# A helical minibinder against a glutathione transferase

The starting design is an 82-residue minibinder with three helices, and its target is a glutathione transferase from Trichomonascus ciferrii.

Target sequence: MTVTLHWMNASAAHRVLWLLLELNVPYELKIHMRNPKTYLAPDELRRVHPLGKVPVVEDDGETLIESGYIVDHLISKYGKDTELAPKNEDERKKVQVSLHHAMSLLPAEVMLLTTQKIRSESPFIAKPITNIIANRIDSGFVRQDLVKQFDYLENMLKENGTGFFVGDHLSGADIIYIFPIENVLATPYFEKDRYPLLRKWLKTMHERPALKNSYDLVPDEDPSPKL

Starting binder: GRRRRRREEKIKKLLKEIFKFIKKLIKRNFPFFKALVNALDEIIKEIDDEDFDDDEEFYKKMKEKVDKKLDDVEDEFLKAFS

Structure prediction before any mutation:
């Protein structure tokens, strides 16, 4: 039975494609593109699942949603003989925590991306004022949570000491965290010398053949890190 | 003069449009963040109430207004997480 991944540009689905390549299992890739005018997900996704979101995975007649569950499902079912398998109960628990924790990064991340859009879309004559709004949102709301989150993630890498989030090998934690970490570090919000372990980790993940090759499978999604 | 008034109205119109854009982004991405949306609405309504002699004074007054409104929003935000 072939796993089917429903992928969409500018979405969290790409880390699942990366995972499928790391697992080296047969898969089918269904490419969906956002409406170029509205930037909304195409209506065809509602025929795949009523919520019309990605990632969606079809496996053995079941339609699976939620990135954390999808990653856990694929590793549990197809990853037993791969480096992605947890080596013991401690690793398994830490991966499970990471799969659930990654969602908590979303509110501050989306707010940061919003202020970045305010900065980029504001006409020059308005920037003296709109930059104040963006700066105040960043300093008052984004900084309070995002700094705590990234300090926590940096410390996870420091305490583990192996270059991976859990264990001395690739795990579901690396898979789930790449999307929020990459999106934040792609902005100038944090100085380039802050979070050196996260930045090194991100570079190392992008040097993996599976992640590199994954971008050849989709249109215009080559986010080679500029760290 | 008349030319100065037209430029001031053009600047006010542009700022209202960008504040409405920002409001839409906040509502779309953070529908639960009502305090910030309300602050932006108040700024939009109050732009026409500002008297000013030139661009420098306009920017000064708008910066002060924005800072004051956002101080109130930050206070409400901090209380919600205490």
């Amino acid at each position: 039975m072939t796993v089917t991944l429903h992928w969409m540009n500018a979405s969290a689905a790409h880390r699942v494609l990366w995972l499928l390549l790391e697992l080296n299992v047969p898969y089918e890739l269904k490419i969906h593109m956002r409406n170029p005018k509205t930037y909304l997900a195409p209506d065809e996704l509602r025929r795949v699942h009523p919520l019309g979101k990605v990632p969606v995975v079809e496996d053995d007649g079941e339609t699976l949603i939620e990135s954390g569950y999808i990653v856990d499902h694929l590793i549990s079912k197809y990853g037993k003989d791969t480096e992605l398998a947890p080596k013991n109960e401690d690793e398994r628990k830490k991966v499970q925590v990471s799969l659930h924790h990654a969602m908590s990064l979303l509110p501050a991340e989306v707010m940061l991306l919003t202020t970045q859009k305010i900065r980029s879309e504001s006409p020059f004559i308005a920037k003296p004022i709109t930059n104040i709004i963006a700066n105040r949102i960043d300093s008052g709301f984004v900084r309070q949570d995002l700094v705590k989150q990234f300090d926590y993630l940096e410390n996870m890498l420091k305490e583990n000491g192996t270059g991976f989030f859990v264990g001395d090998h690739l795990s579901g934690a690396d898979i789930i965290y790449i999307f929020p970490i990459e999106n934040v570090l792609a902005t100038p919000y944090f100085e380039k010398d802050r979070y050196p372990l996260l930045r090194k980790w991100l570079k190392t993940m992008h040097e993996r053949p599976a992640l590199k090759n994954s971008y050849d499978l989709v249109p215009d999604e080559d986010p080679s890190p500029k760290l | 003069g008349r030319r100065r008034r037209r430029r001031e109205e053009k600047i006010k119109k542009l700022l209202k449009e960008i504040f409405k854009f920002i409001k839409k982004l906040i509502k779309r991405n953070f529908p639960f963040f009502k305090a910030l949306v309300n602050a932006l609405d108040e700024i939009i309504k109050e732009i026409d109430d500002e008297d000013f002699d030139d661009d420098e004074e306009f920017y000064k007054k708008m910066k002060e207004k924005v800072d004051k409104k956002l101080d109130d929003v930050e206070d409400e935000f901090l209380k919600a997480f205490s």

The binder lays helices 1 and 3, and the loop after helix 1, against a largely helical, hydrophobic stretch of the target running from V110 to F141. On helix 3, its D67, D71 and E74 form salt bridges with the target's R136.

Every structure and binding effect described here is predicted by computation, not measured. Each round mutates the running best and is compared with it.

## Helix 1 and the binder's periphery

Q: What comes of changing F to W at position 21, in helix 1?

A: The variant is expected to be a stronger binder and becomes the running best. F21 lies against the target's K117 and E121, and tryptophan keeps both while also reaching I118. Its broader ring probably covers more nonpolar surface, outweighing a few contacts lost elsewhere.

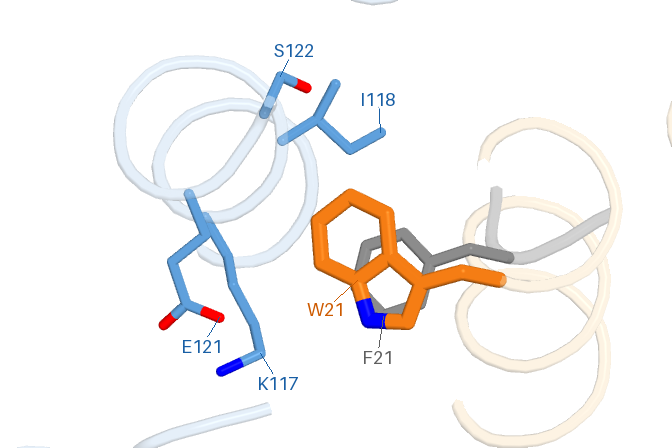
F to W at position 21 beside the target's K117, I118, E121 and S122, with the old side chain gray, the new one orange and target residues blue. Only one of the repeated predictions is pictured each time, with dashes for its possible hydrogen bonds; a bond that most other predictions lack is treated as absent in the text.

Q: What about F to V at position 32, in the loop after helix 1?

A: This is expected to be a weaker binder, so it is dropped. Neither residue touches the target steadily, and the contacts do not explain the loss. Phenylalanine may support the loop's shape.

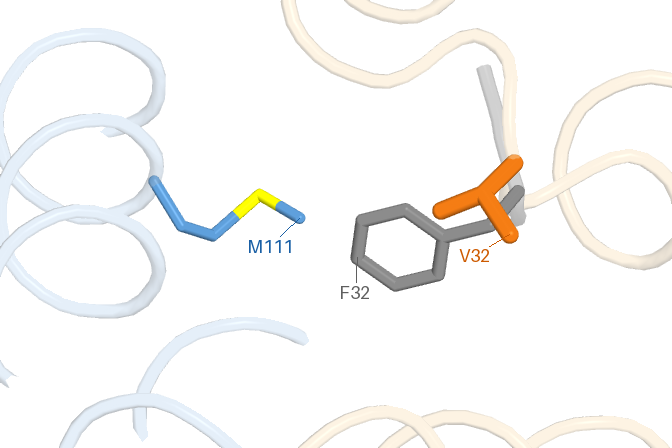
F to V at position 32, with the target's M111.

Q: Does F to L at position 81, at the end of helix 3, make a difference?

A: Predicted binding is about the same, and F81 stays. In this design neither side chain has a lasting contact with the target.

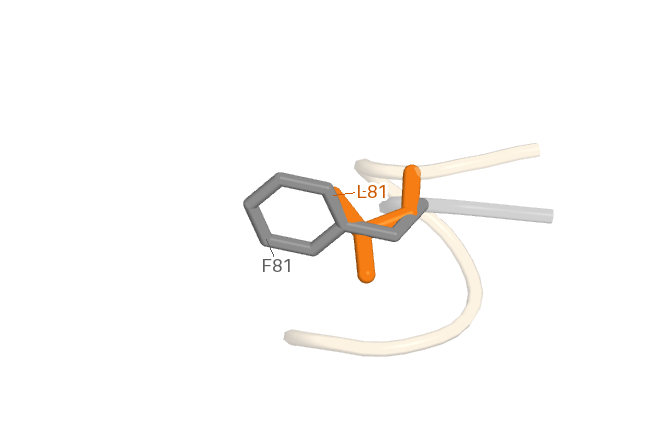
F to L at position 81, with no target residue close enough to draw.

Q: And K to F at position 10, early in helix 1?

A: Expected strength hardly changes, so the running best stands. Like the lysine, the new ring finds no steady partner on the target.

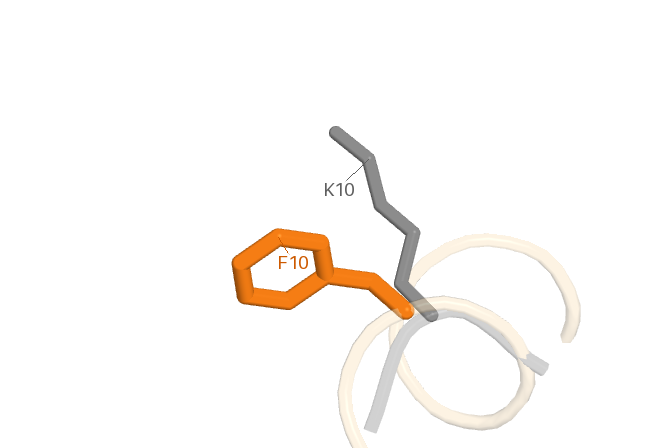
K to F at position 10, with no target residue near enough to show.

## Around the end of helix 1

Q: What happens with N to Y at position 29, F to M at position 30 and D to Y at position 67 together?

A: A far weaker binder is expected, and the set is discarded. N29 touches the target's V110 and hydrogen-bonds to T114, whereas tyrosine only grazes them. Methionine keeps the target's M111 and T114 but loses V110. The binder's Y67 rests against the target's I132 and R136, without the charge for aspartate's salt bridge. Any of these losses could contribute.

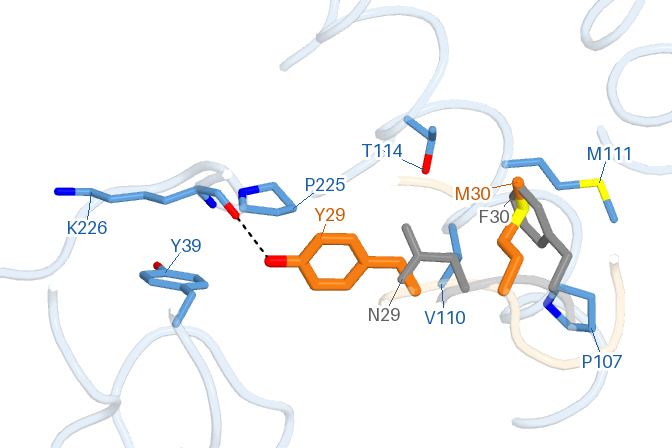
N to Y at position 29 and F to M at position 30, near target residues including P107, V110, M111 and T114.

Q: How does the design fare with R to H at position 28, F to L at position 32 and F to I at position 77?

A: It is expected to be a weaker binder and is set aside. Histidine loses R28's hydrogen bond to the backbone of the target's T38. Position 32 still has no steady contact, and isoleucine, like F77, meets the target's F141. Replacing F32 is unfavorable in round 2 as well, but the cause here is not isolated.

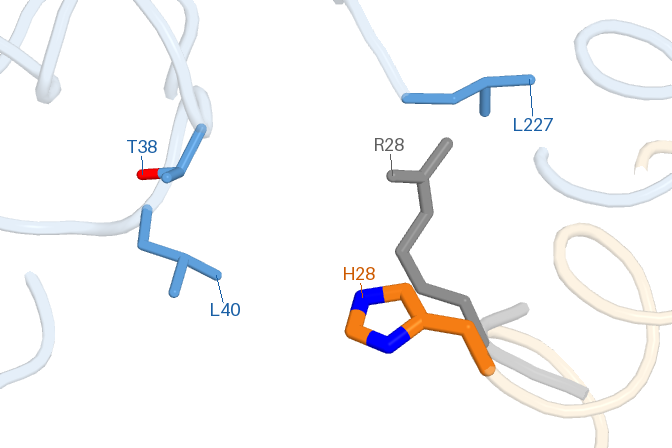
R to H at position 28, with the target's T38, L40 and L227.

## Along helices 3 and 1

Q: What follows from Y to F at position 59, in helix 3?

A: The variant is expected to bind about as well, and Y59 stays. Removing the hydroxyl ends a hydrogen bond to the backbone of the target's I125, but the ring lies against I125 and I129. Nonpolar contact seems sufficient here.

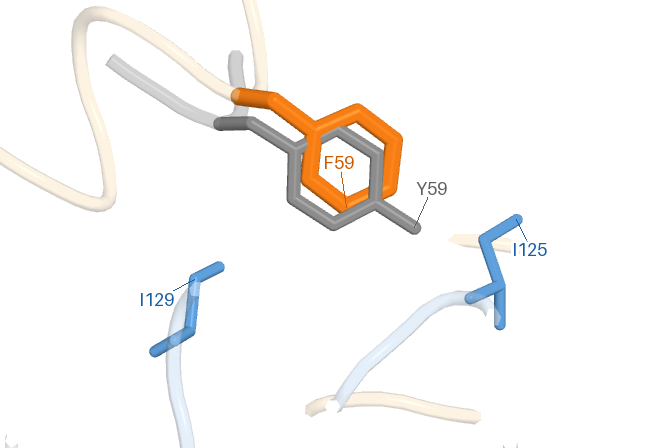
Y to F at position 59, with the target's I125 and I129.

Q: What does L to Y at position 25, in helix 1, do?

A: It gives what is expected to be a much weaker binder, so L25 remains. Leucine sits against the target's K117, while the tyrosine variant cannot be placed reliably on the target. The larger, polar-tipped ring may not fit this space.

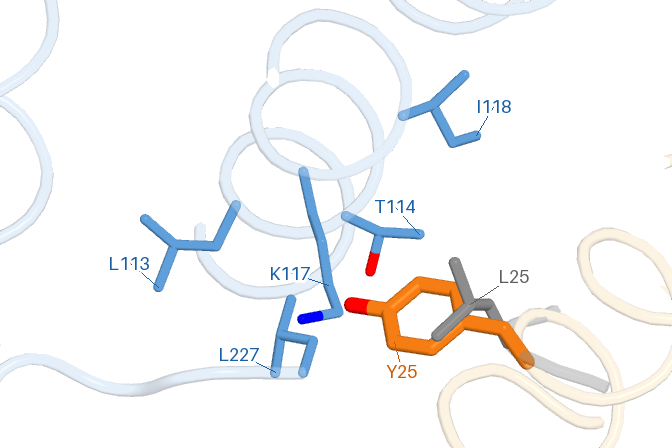
L to Y at position 25, laid onto the earlier design's pose, with the target's L113, T114, K117, I118 and L227.

Q: How about R to V at position 28, near the end of helix 1?

A: No real change in strength is expected, and it is not kept. Valine trades the hydrogen bond to the target's T38 for contact with P107 and M111. The binder's I26 and F30 gain contacts, while N29 loses its hold on the target's V110 and T114. Gains and losses appear to cancel.

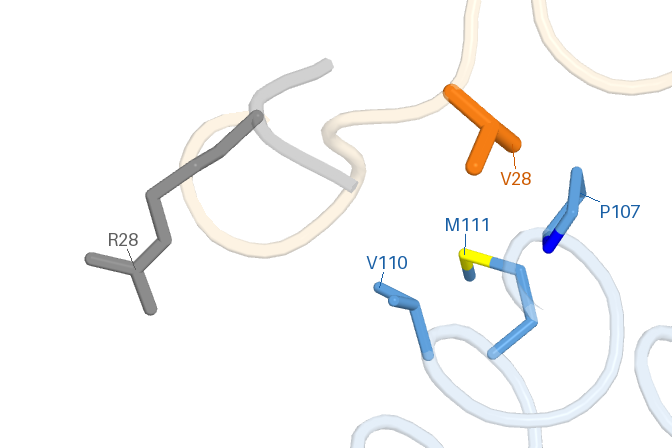
R to V at position 28, with the old binder laid onto the new pose beside the target's P107, V110 and M111.

Q: And R to K at position 28?

A: Predicted binding is again level, so R28 stays. Lysine leans on the target's L40 instead of bonding to T38. Together with the valine result, this suggests that neither the hydrogen bond nor the charge is essential.

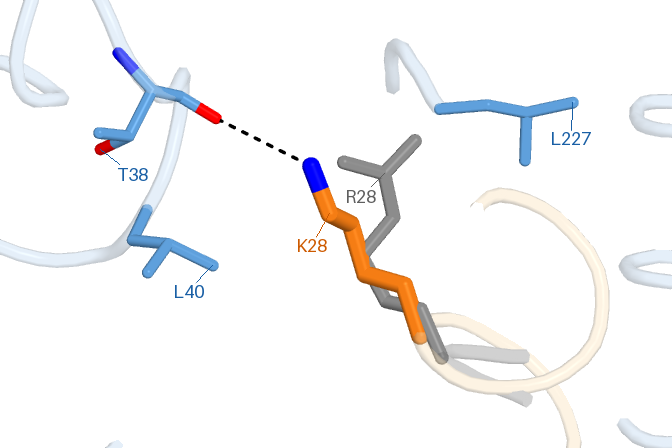
R to K at position 28, with the target's T38, L40 and L227.

## Across the three helices

Q: What is the effect of K to M at position 63, in helix 3?

A: Expect a weaker binder, which is not carried forward. Methionine keeps lysine's contacts with the target's P128 and I132 and adds I129, so the contacts do not account for the result. Lysine may suit this spot by pairing a nonpolar stem with a tip that favors water.

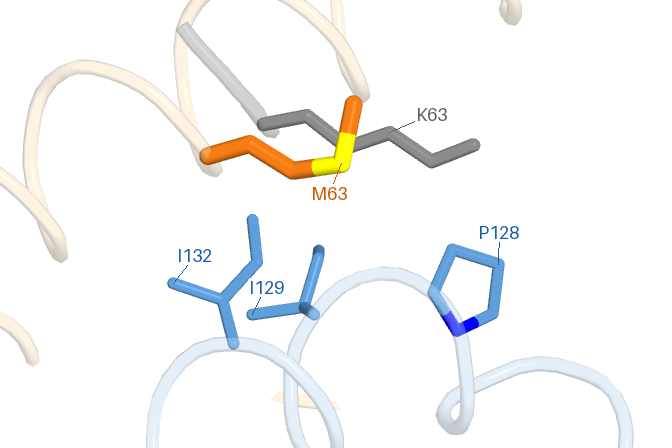
K to M at position 63, with the target's P128, I129 and I132.

Q: What if we combine I to L at position 18, L to I at position 36 and K to R at position 63?

A: The combination is expected to be a far weaker binder and is dropped. In the running best, I18 meets the target's P123 and A126, L36 meets I137, and K63 meets P128 and I132. The variant has no dependable modelled placement. These conservative mutations still alter side-chain shape, though none can be singled out.

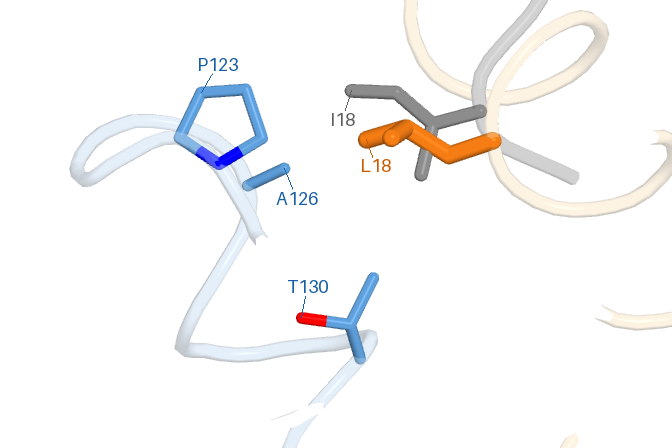
I to L at position 18, with the target's P123, A126 and T130.

Q: Where do K to F at position 10, N to Y at position 29 and I to L at position 43 lead?

A: They yield what is expected to be a stronger binder, and all three enter the running best. Y29 gives up the hydrogen bond to the target's T114, keeps V110 and reaches L227, the target's terminal residue. Positions 10 and 43 have no steady contact before or after. Tyrosine's reach is a plausible cause, but it is never tested alone, and it also appears in the unfavorable set of round 5.

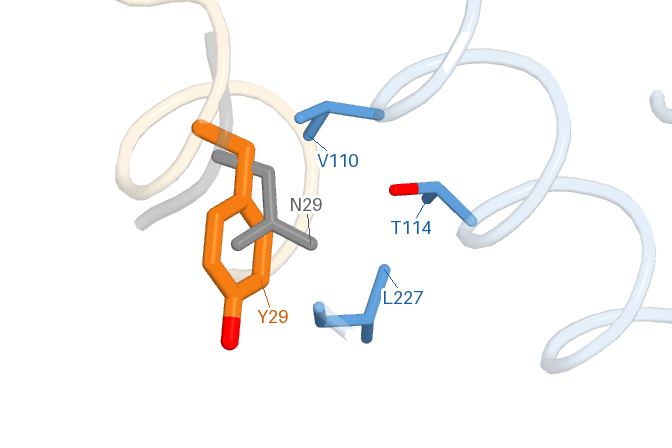
N to Y at position 29, with the target's V110, T114 and L227.

Q: What does M to W at position 62, in helix 3, bring?

A: The expectation is a weaker binder, so M62 is retained. Both side chains touch the target's I129, and the extra bulk finds no new partner. Flexible methionine may simply fit more easily.

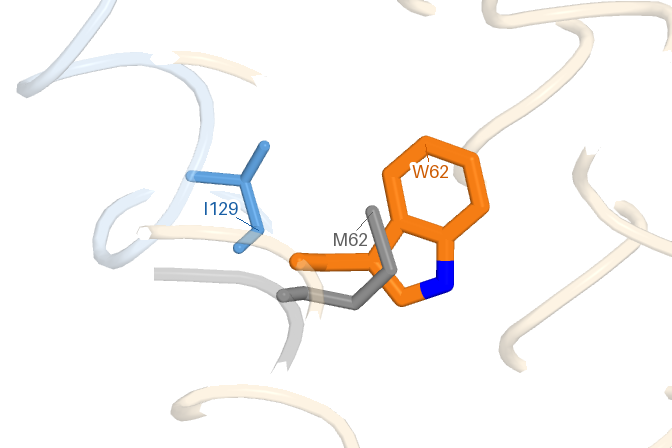
M to W at position 62, with the target's I129.

## Helix 3 near the target's R136 and F141

Q: How does E to D at position 74 turn out?

A: This design is expected to be a stronger binder and takes over as the running best. Aspartate keeps the salt bridge to the target's R136 but gives up glutamate's contacts with G140 and F141. The binder's F77 gains the target's I137 and G140, and its I26 gains M111. The shorter acid may let helix 3 settle more snugly.

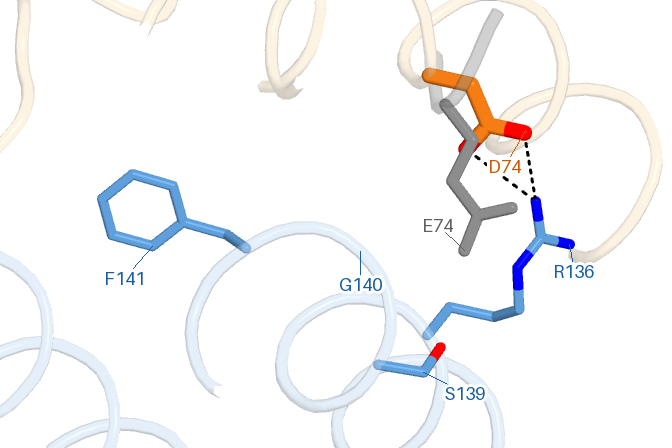
E to D at position 74, with the target's R136, S139, G140 and F141.

Q: What results from F to W at position 33, D to Q at position 74 and A to I at position 80?

A: A much weaker binder is expected, and the running best holds. In the loop, W33 adds the target's I137 to M111 and F141. Neutral Q74 touches the target's F141 but offers R136 only a hydrogen bond, and I80 loses alanine's contact with F141. Lost charge pairing or crowding could be responsible, and this round cannot separate them.

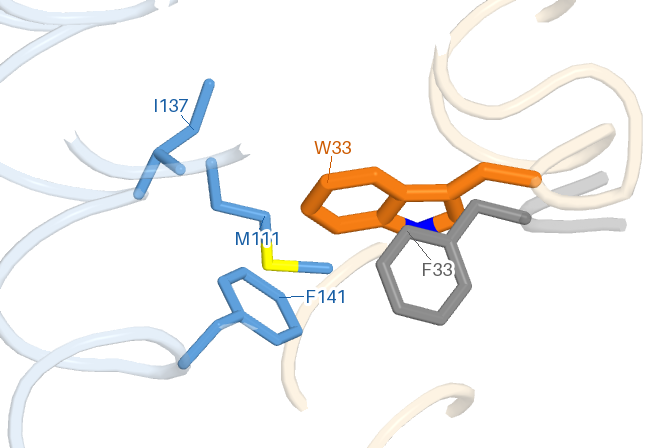
F to W at position 33, with the target's M111, I137 and F141.

Q: What about L to E at position 14, F to A at position 77 and F to L at position 81?

A: The variant is expected to be a weaker binder and is not kept. E14 still touches the target's I125, putting a charge beside a hydrophobic side chain. A77 loses the target's I137 and G140, and L81 loses Q144 and D145, leaving both with F141 alone. Unlike in round 3, F81 now has contacts to lose. Reduced coverage is a plausible cause, though no mutation is isolated.

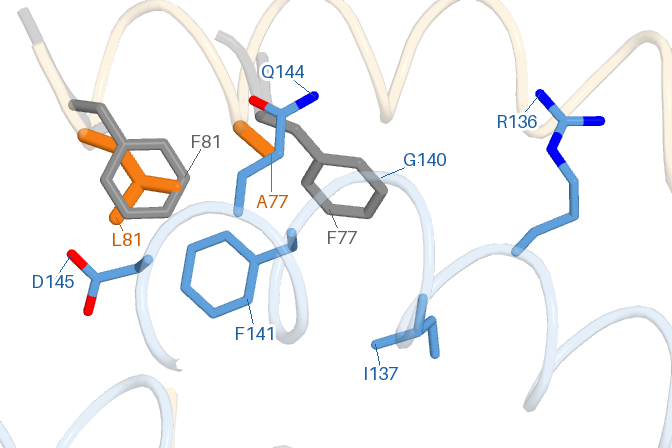
F to A at position 77 and F to L at position 81, with the target's R136, I137, G140, F141, Q144 and D145.

## What this target wants

The best design comes from round 15 and carries F10, W21, Y29, L43 and D74. It is expected to be a far stronger binder than the start, and its interface is modelled with confidence.

Final binder: GRRRRRREEFIKKLLKEIFKWIKKLIKRYFPFFKALVNALDELIKEIDDEDFDDDEEFYKKMKEKVDKKLDDVDDEFLKAFS

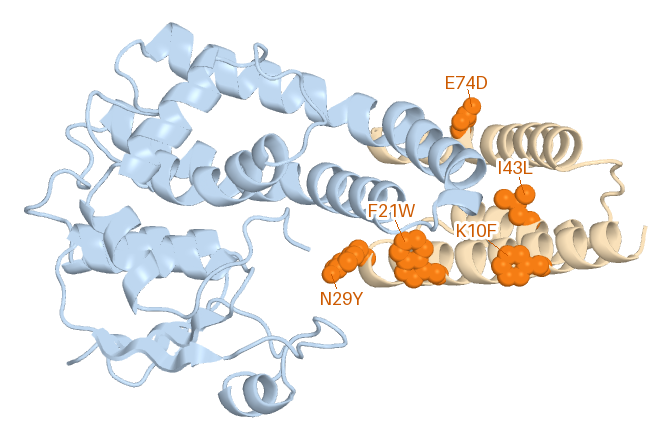
The final complex, with the target pale blue, the binder pale orange and side chains that differ from the start as orange spheres.

The predictions favor a well-fitted hydrophobic face. The binder's L14, L15, I18, F19 and I22 cover the target from I118 to I133, joined by Y59, M62, V66 and L70. Position 21 prefers tryptophan against the target's K117, I118 and E121. The binder's Y29 and F30 cover the target's V110, while F33, F77 and F81 gather around its F141.

The charged anchor is the target's R136, met by the binder's D67, D71 and D74, with aspartate favored over glutamate at 74. Binder position 28 tolerates valine or lysine, and 59 tolerates phenylalanine.

The predictions argue against tyrosine at binder position 25, tryptophan at 62, valine at 32 and methionine at 63. Less certainly, since the evidence comes from combined mutations, they discourage removing the acids at 67 and 74 or shrinking the rings at 77 and 81.